User: The target is an FeS cluster biogenesis domain-containing protein from Floricoccus, or possibly one domain of it. Where does this 71-residue minibinder sit on it?

Target sequence: MYLEIDENVQNKINNLKGNKDGKLIFDTDDGAGPFSIAGTCSLGTHFRLLIVDPGFESDIYNGIMDSNIGQLPFKDYSRTYLSDKMKLSLENGKAVLKSDYENIDLSFEIKDFRNK

Starting binder: QRILSPEEVEEAKREFRRKARELFKNGIKSLEDIERGYERLREVEEKHGVYLPEETKWLREALEHHEARLQ

Predicted complex (target, then binder):
Amino acid sequence: MYLEIDENVQNKINNLKGNKDGKLIFDTDDGAGPFSIAGTCSLGTHFRLLIVDPGFESDIYNGIMDSNIGQLPFKDYSRTYLSDKMKLSLENGKAVLKSDYENIDLSFEIKDFRNK
Amino acid sequence: QRILSPEEVEEAKREFRRKARELFKNGIKSLEDIERGYERLREVEEKHGVYLPEETKWLREALEHHEARLQ
């Protein structure tokens, strides 16, 4: 499974990281795991790129997604919703996740969950 | 009996993933949603004459991660 991250998106990630160290994970906000709010009335499952503390570990991020900026831990079962080859780009200032065949998430988020 | 090409198997996988994304786009709100996921998988398998063991495994893992939360 491979994610191509456009340079414009890389710039947004770097701006959000700043000078503080951080680990990138690919997340599915589906109500499971430490960064999803269980029991909420969500309008939809969303995909996110999370900046987390460098020492972060969790059993739910048991898969590895390859990318042009390194390996991204991800929820392996979320392969069910994803494609083997995907691209993350900016369209009208918004991150958009696509495959060769379709749009996967038009409101993709990049969020910083590091302490502080 | 016909052996499916890699492209035909990949078409079936893509069809299932598209159906699963649509089914789960509002989140997994009950264990019944996981059962509907299995129903979608069986429909695709029957339509294409294929078995999709990885997709079966991924649905089982999704059930495991959501089961305690939904009960």

Reply: The site centers on the target's helix from Asp76 to Tyr81, with loops around Asp30 and Thr45 and a stretch from Tyr101 to Ile104. The binder's helix 1 lies against the target's Thr80, Tyr81 and Tyr101, while its helix 3 runs past the target's Arg79 and Tyr77 to the Asp30 loop. Every structure and binding outcome here is a computational prediction, not a measurement.

User: In helix 1, Arg14 rests on the target's Tyr101. Arg21 touches the target's Tyr81 and Ile104, hydrogen-bonds to the Tyr81 backbone and forms a salt bridge with Glu102. How would a candidate carrying R14Q/R21I fare against the start?

Reply: Likely far worse, with no reliable bound pose. Isoleucine can make neither the salt bridge nor the side-chain hydrogen bond, a plausible cause, though either substitution could contribute. The starting binder remains the parent sequence, meaning the best so far, on which each candidate is built.

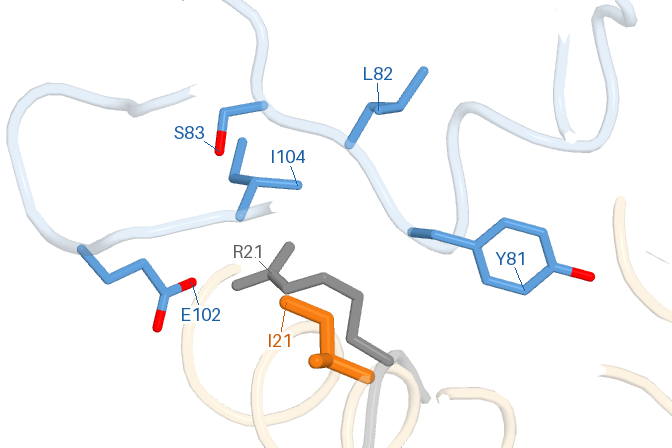
R21I is overlaid on the earlier pose, with the old side chain gray, the new one orange, and the target's Tyr81, Glu102, Ile104 and neighbors blue. Throughout, dashed lines are the polar contacts of just the one model drawn; some don't hold up in repeat predictions, and the text doesn't count them.

User: His66 in helix 3 touches the target's Asp30 and Ala32 and hydrogen-bonds to Asp30. What's the effect of H66Q on binding?

Reply: Strongly positive in the prediction. Gln66 hydrogen-bonds to the Asp30 backbone, and its flexible amide may fit this loop better than a ring does. The binder's Glu61 also moves away from the like-charged target Asp76, and new hydrogen bonds reach the target's Thr80 and Ile104. H66Q joins the parent sequence.

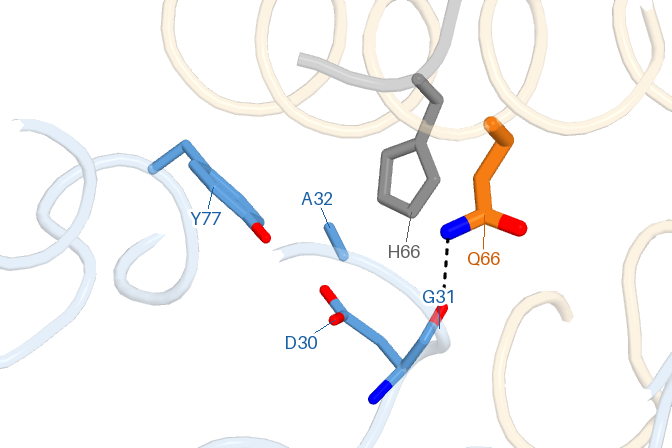
H66Q is shown beside the target's Asp30, Gly31, Ala32 and Tyr77.

User: Leu59 in helix 3 hydrogen-bonds through its backbone to the target's Thr80. What's the binding outcome of L59F?

Reply: A predicted reduction. Phe59 only grazes Thr80, and the hydrogen bond is gone. The bulkier ring may shift how the helix sits.

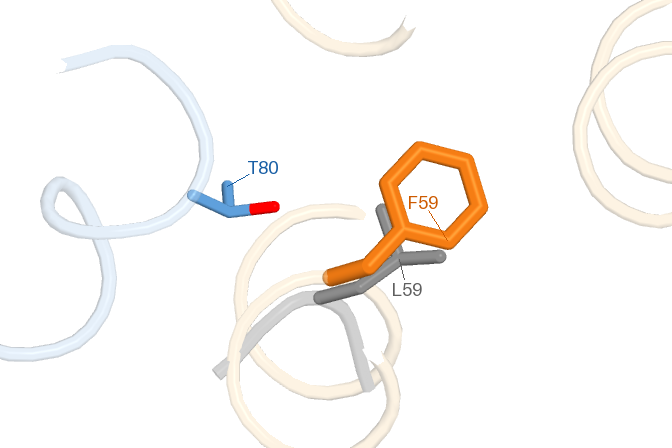
L59F is shown beside the target's Thr80.

User: Pro53 in helix 3 has no lasting contact with the target. Were the binder to carry P53K, how would it fare?

Reply: Likely far worse than the parent sequence. Lys53 stays off the target too, yet the binder's Arg18, Lys25 and Glu55 lose contacts with the target's Glu102, Ile104 and Thr80, respectively. Proline's rigidity may help position helix 3.

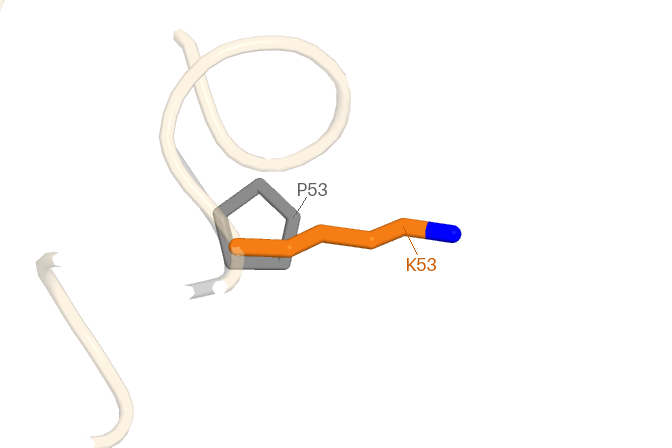
P53K is shown with no target residue near enough to draw.

User: Val50, in a binder loop, also lacks a steady target contact. What's the effect of V50E/P53K?

Reply: Negative in the prediction, though less so than P53K alone. Neither new residue engages the target, and the same contacts disappear elsewhere. Glu50 may partly offset the loss of proline, but the contacts don't show how.

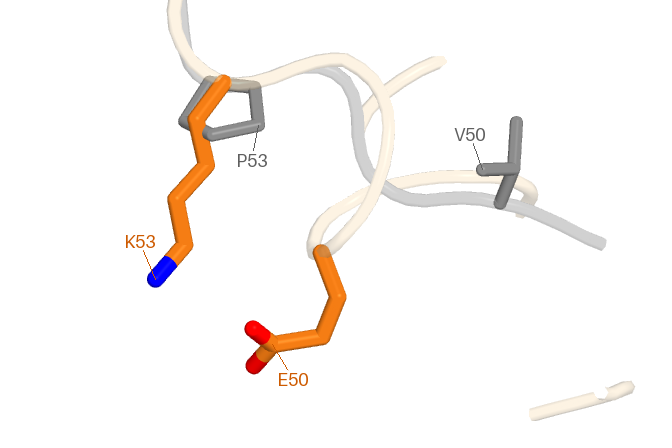
V50E/P53K is shown with the old binder overlaid on the new pose and no target residue within drawing range.

User: The binder's Arg14 lies against the target's Tyr101. What's the binding outcome of R14Y?

Reply: A computed reduction. Tyr14 still meets Tyr101, so the contacts leave this unexplained. Perhaps a positive charge suits a ring flanked by the target's acidic Asp100 and Glu102.

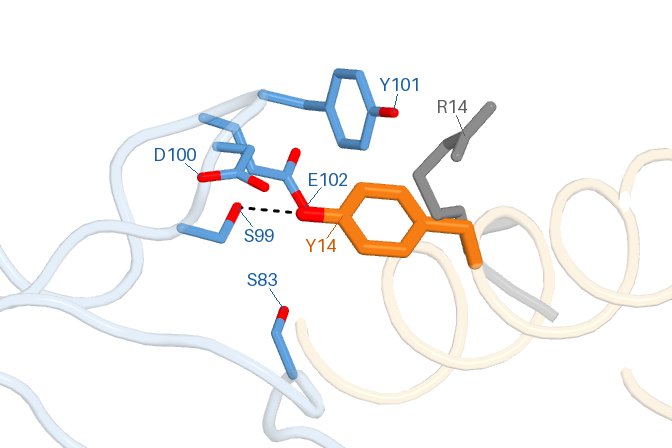
R14Y is shown with the target's Ser83, Asp100, Tyr101 and Glu102.

User: In helix 3, Trp58 covers the target's Tyr77, Arg79 and Thr80, while Ala62 touches only Tyr77. How would W58H/A62L fare?

Reply: Likely better than the parent sequence, so both substitutions carry forward. His58 touches Arg79, and its backbone hydrogen-bonds to Thr80. Leu62 spans the target's Tyr77, Thr80 and Tyr81, plausibly filling a hydrophobic gap, though this pair alone can't assign credit. The binder's Arg17 also trades its salt bridge with the target's Asp84 for contacts with Tyr81 and the Leu82 backbone.

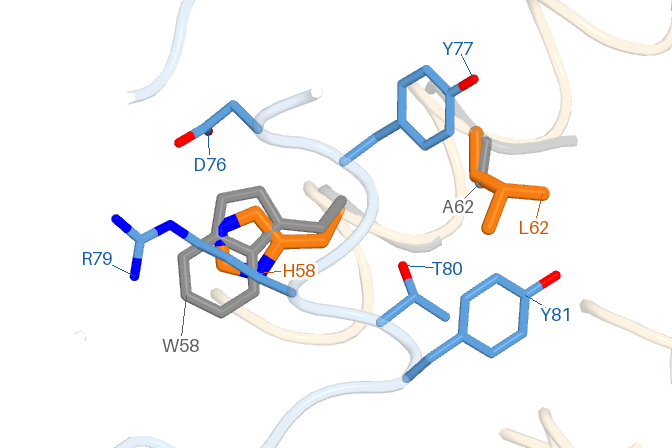
W58H/A62L is shown against the target's Tyr77, Arg79, Thr80 and Tyr81.

User: With the binder's His58 now against the target's Arg79 and Thr80, what's the effect of reverting it through H58W?

Reply: Neutral, by prediction. Trp58 touches both residues and keeps the backbone hydrogen bond. Either ring seems to serve, which points to Leu62 as the source of the previous gain. The parent sequence keeps His58.

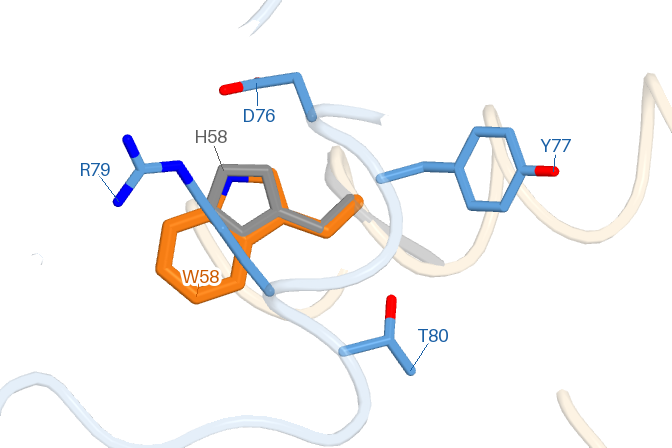
H58W is shown with the target's Asp76, Tyr77, Arg79 and Thr80.

User: The binder's Arg14 meets the target's Tyr101, and its Arg21 meets the target's Tyr81, Glu102 and Ile104. What's the binding outcome of R14F/R21K?

Reply: A large predicted reduction. Phe14 stays on Tyr101, and Lys21 keeps the hydrogen bond and salt bridge but misses Ile104. The binder's Arg18 also loses its own salt bridge to Glu102. Arginine's broad, flat tip may organize this patch better, but the two substitutions aren't separated here.

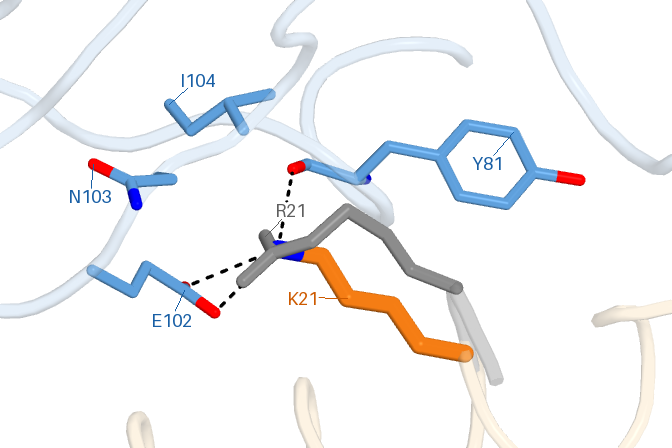
R21K is shown with the target's Tyr81, Glu102, Asn103 and Ile104.

User: Arg69 in helix 3 leans on the target's Gly31, and Arg14 in helix 1 on the target's Tyr101. How would a candidate with R14K/R69H fare?

Reply: Likely far worse than the parent sequence, and the modelling finds no dependable placement for the binder. These arginines may secure opposite ends of the interface, although the share of each is unclear.

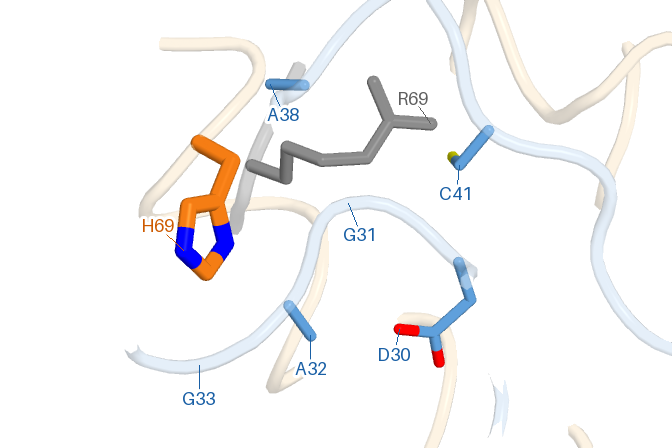
R69H is shown near the target's Asp30, Gly31, Ala32 and Ala38.

User: Phe24 in helix 1 touches the target's Tyr81 and hydrogen-bonds through its backbone to the target's Thr45, while Arg14 sits on the target's Tyr101. What's the effect of R14Q/F24L?

Reply: Strongly negative, by prediction. Gln14 stays on Tyr101, and Leu24 keeps both of the old contacts while also touching the target's Asp30, Thr45 and Phe47. The contacts don't account for the drop, which could reflect the missing charge, the missing aromatic ring or both.

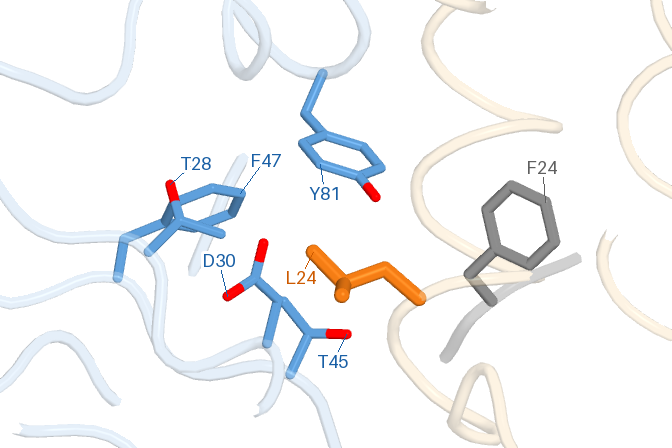
F24L is shown with the target's Thr28, Asp30, Thr45, Phe47 and Tyr81.

User: The binder's Leu62 sits across the target's Tyr77, Thr80 and Tyr81. What's the binding outcome of L62A?

Reply: A large expected reduction. Ala62 reaches only Tyr77, and the binder's Arg17 and Ala20 lose touch with Tyr81. This supports the idea that leucine fills a gap and helps seat helix 1 as well.

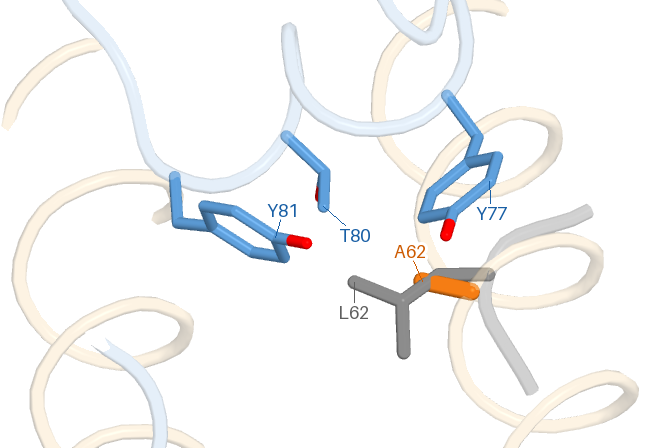
L62A is shown against the target's Tyr77, Thr80 and Tyr81.

User: Starting from that same leucine and its contacts, how would L62W fare?

Reply: Likely far worse than the parent sequence. Trp62 touches both tyrosines and hydrogen-bonds to the target's Asp30, but leaves Thr80, while helix 1 loses contacts with the target's Tyr101 and Glu102. The space seems to suit a medium side chain, with alanine too small and tryptophan too large.

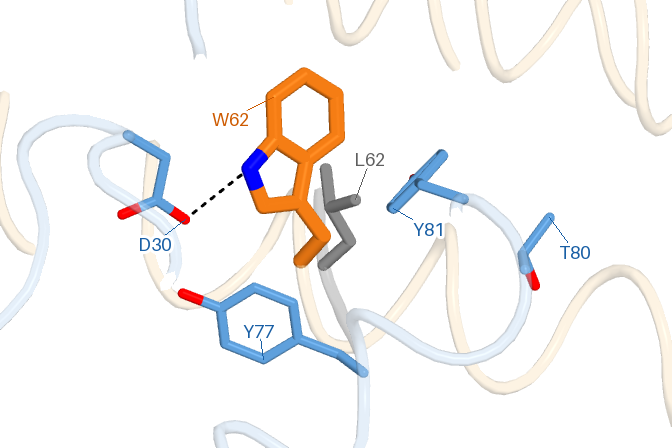
L62W is shown with the target's Asp30, Tyr77, Thr80 and Tyr81.

User: Tyr51, in a binder loop, makes no persistent target contact. What's the effect of Y51N?

Reply: Neutral in the modelling, so the parent sequence stays unchanged. Asn51 doesn't engage the target either, and the ring appears dispensable for the interface.

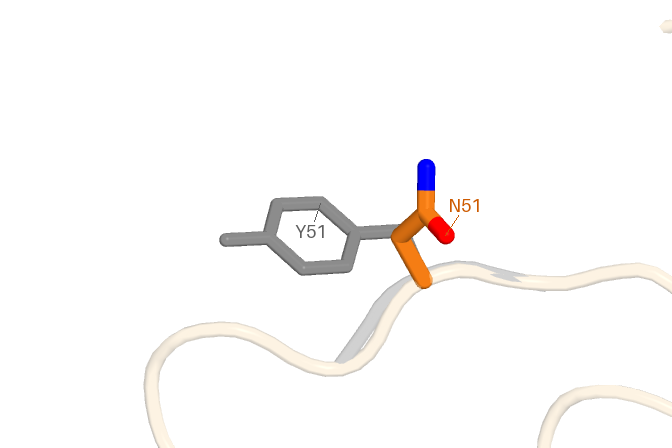
Y51N is shown with no target residue close enough to include.

User: Lys25, in the loop after helix 1, shares a backbone-to-backbone hydrogen bond with the target's Thr45. What's the binding outcome of K25L?

Reply: A large computed reduction. Leu25 keeps that bond and adds contact with the target's Thr45, Phe47 and Tyr81, but the binder's Phe24 loses its backbone hydrogen bond to Thr45. Tucking in the leucine may distort the loop.

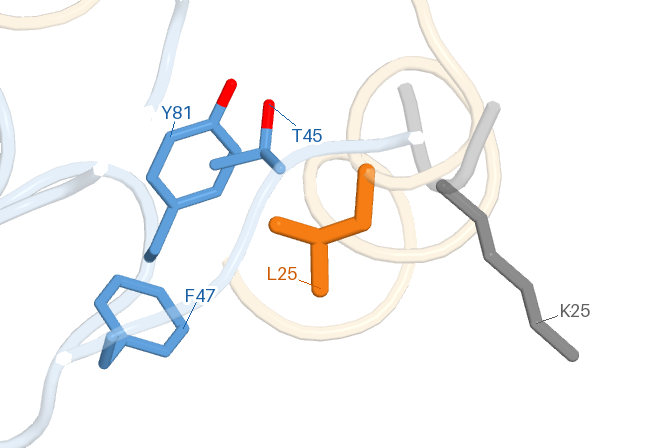
K25L is shown beside the target's Thr45, Phe47 and Tyr81.

User: Ala20 in helix 1 touches the target's Tyr81. Were the binder to carry A20M, how would it fare?

Reply: Likely better than the parent sequence. Met20 reaches the target's Thr80 as well as Tyr81, and the binder's Arg69 gains contact with the target's Ala38. A long, flexible, nonpolar side chain probably fills room that alanine leaves empty. A20M is carried forward.

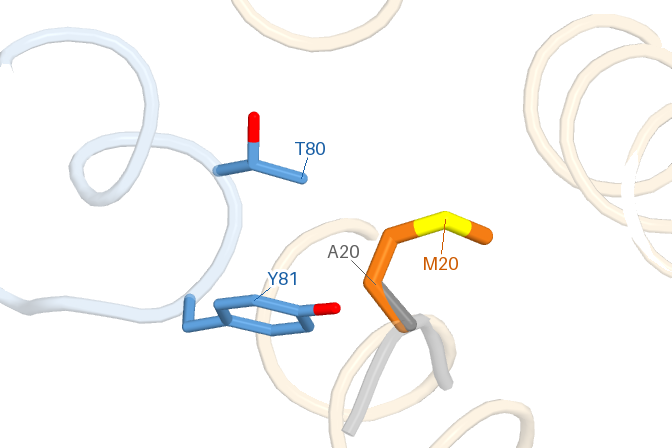
A20M is shown against the target's Thr80 and Tyr81.

User: The binder's loop residue Asn26 just brushes the target's Leu43 and Gly44. What's the effect of N26Q?

Reply: Strongly negative, as computed. Gln26 has no stable target contact, the binder's Phe24 picks up the target's Thr28 to Asp30, and hydrogen bonds to the target's Thr80 and Leu82 disappear. Asparagine adopts turn geometries that glutamine favors less, so the loop's shape may be changing.

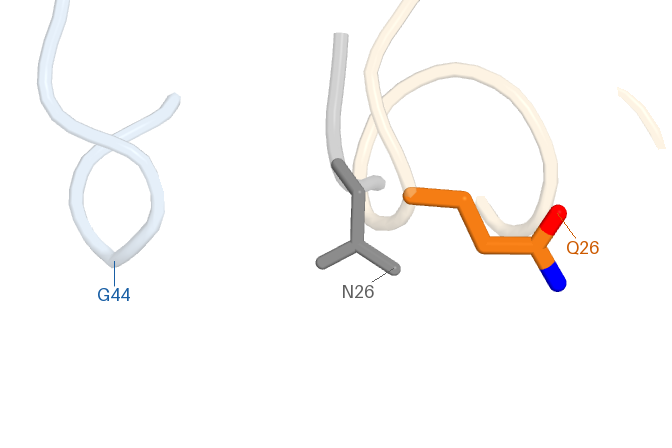
N26Q is shown near the target's Gly44.

User: The binder's Met20 lies on the target's Thr80 and Tyr81, and its His58 meets the target's Arg79 and Thr80. What's the binding outcome of M20L/H58F?

Reply: A large predicted reduction, with no trustworthy pose to inspect. Branched leucine may fit poorly, or phenylalanine may lack a useful ring NH that histidine and tryptophan share. Neither can be blamed alone.

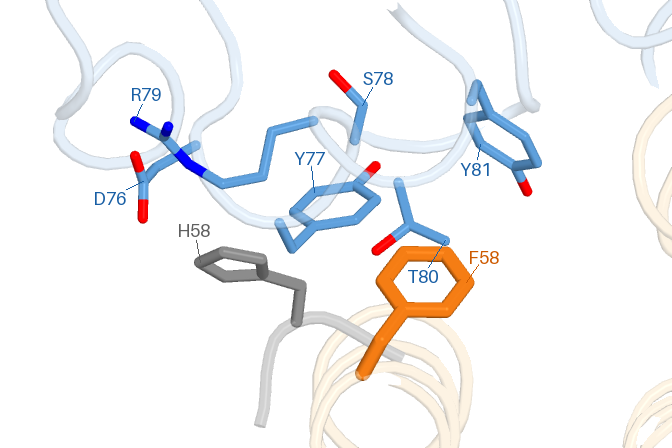
H58F is shown with the target's Asp76, Tyr77, Arg79, Thr80 and Tyr81.

User: The binder's Arg69 rests on the target's Gly31 and Ala38. How would a candidate carrying R69M fare?

Reply: Likely far worse than the parent sequence. Met69 touches the target's Gly31 and Ala32, a small shift that doesn't explain so big a predicted drop. Arginine's charge may matter beside the acidic Asp30 loop.

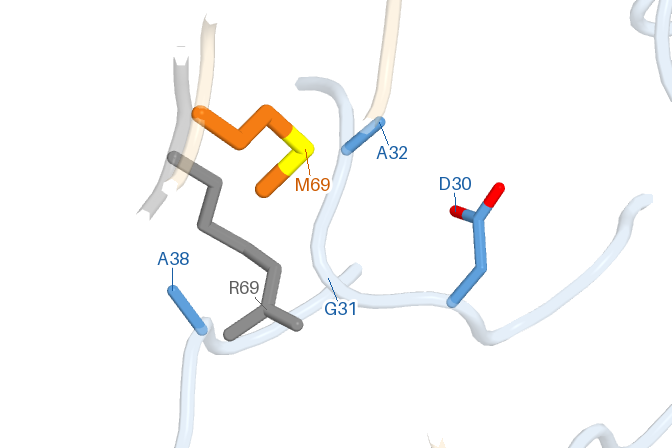
R69M is shown with the target's Asp30, Gly31, Ala32 and Ala38.

User: Which candidate is best overall?

Reply: The one carrying A20M/W58H/A62L/H66Q, which is predicted to bind far better than the start and has a confidently modelled interface.

Its sequence: QRILSPEEVEEAKREFRRKMRELFKNGIKSLEDIERGYERLREVEEKHGVYLPEETKHLRELLEHQEARLQ

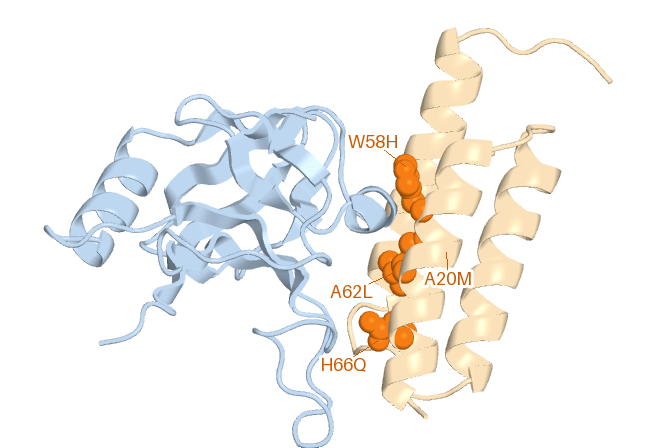
The whole complex shows the target in pale blue and the binder in pale orange, with the A20M/W58H/A62L/H66Q side chains as orange spheres.

User: What does this target want from a binder?

Reply: The predictions favor well-sized nonpolar side chains over the target's Tyr77, Thr80 and Tyr81, namely methionine at binder position 20 and leucine at 62. They favor glutamine at 66 for hydrogen bonding to the target's Asp30, and accept histidine or tryptophan at 58. Arginine is preferred at 14 and 69, and probably at 21, though the evidence at 21 comes only from paired substitutions.

They disfavor a tiny or very bulky residue at 62, phenylalanine at 59 and leucine at 25, even where new contacts appear. They also favor keeping the binder's Asn26 and Pro53, which have little or no contact with the target but may hold the binding surface in shape.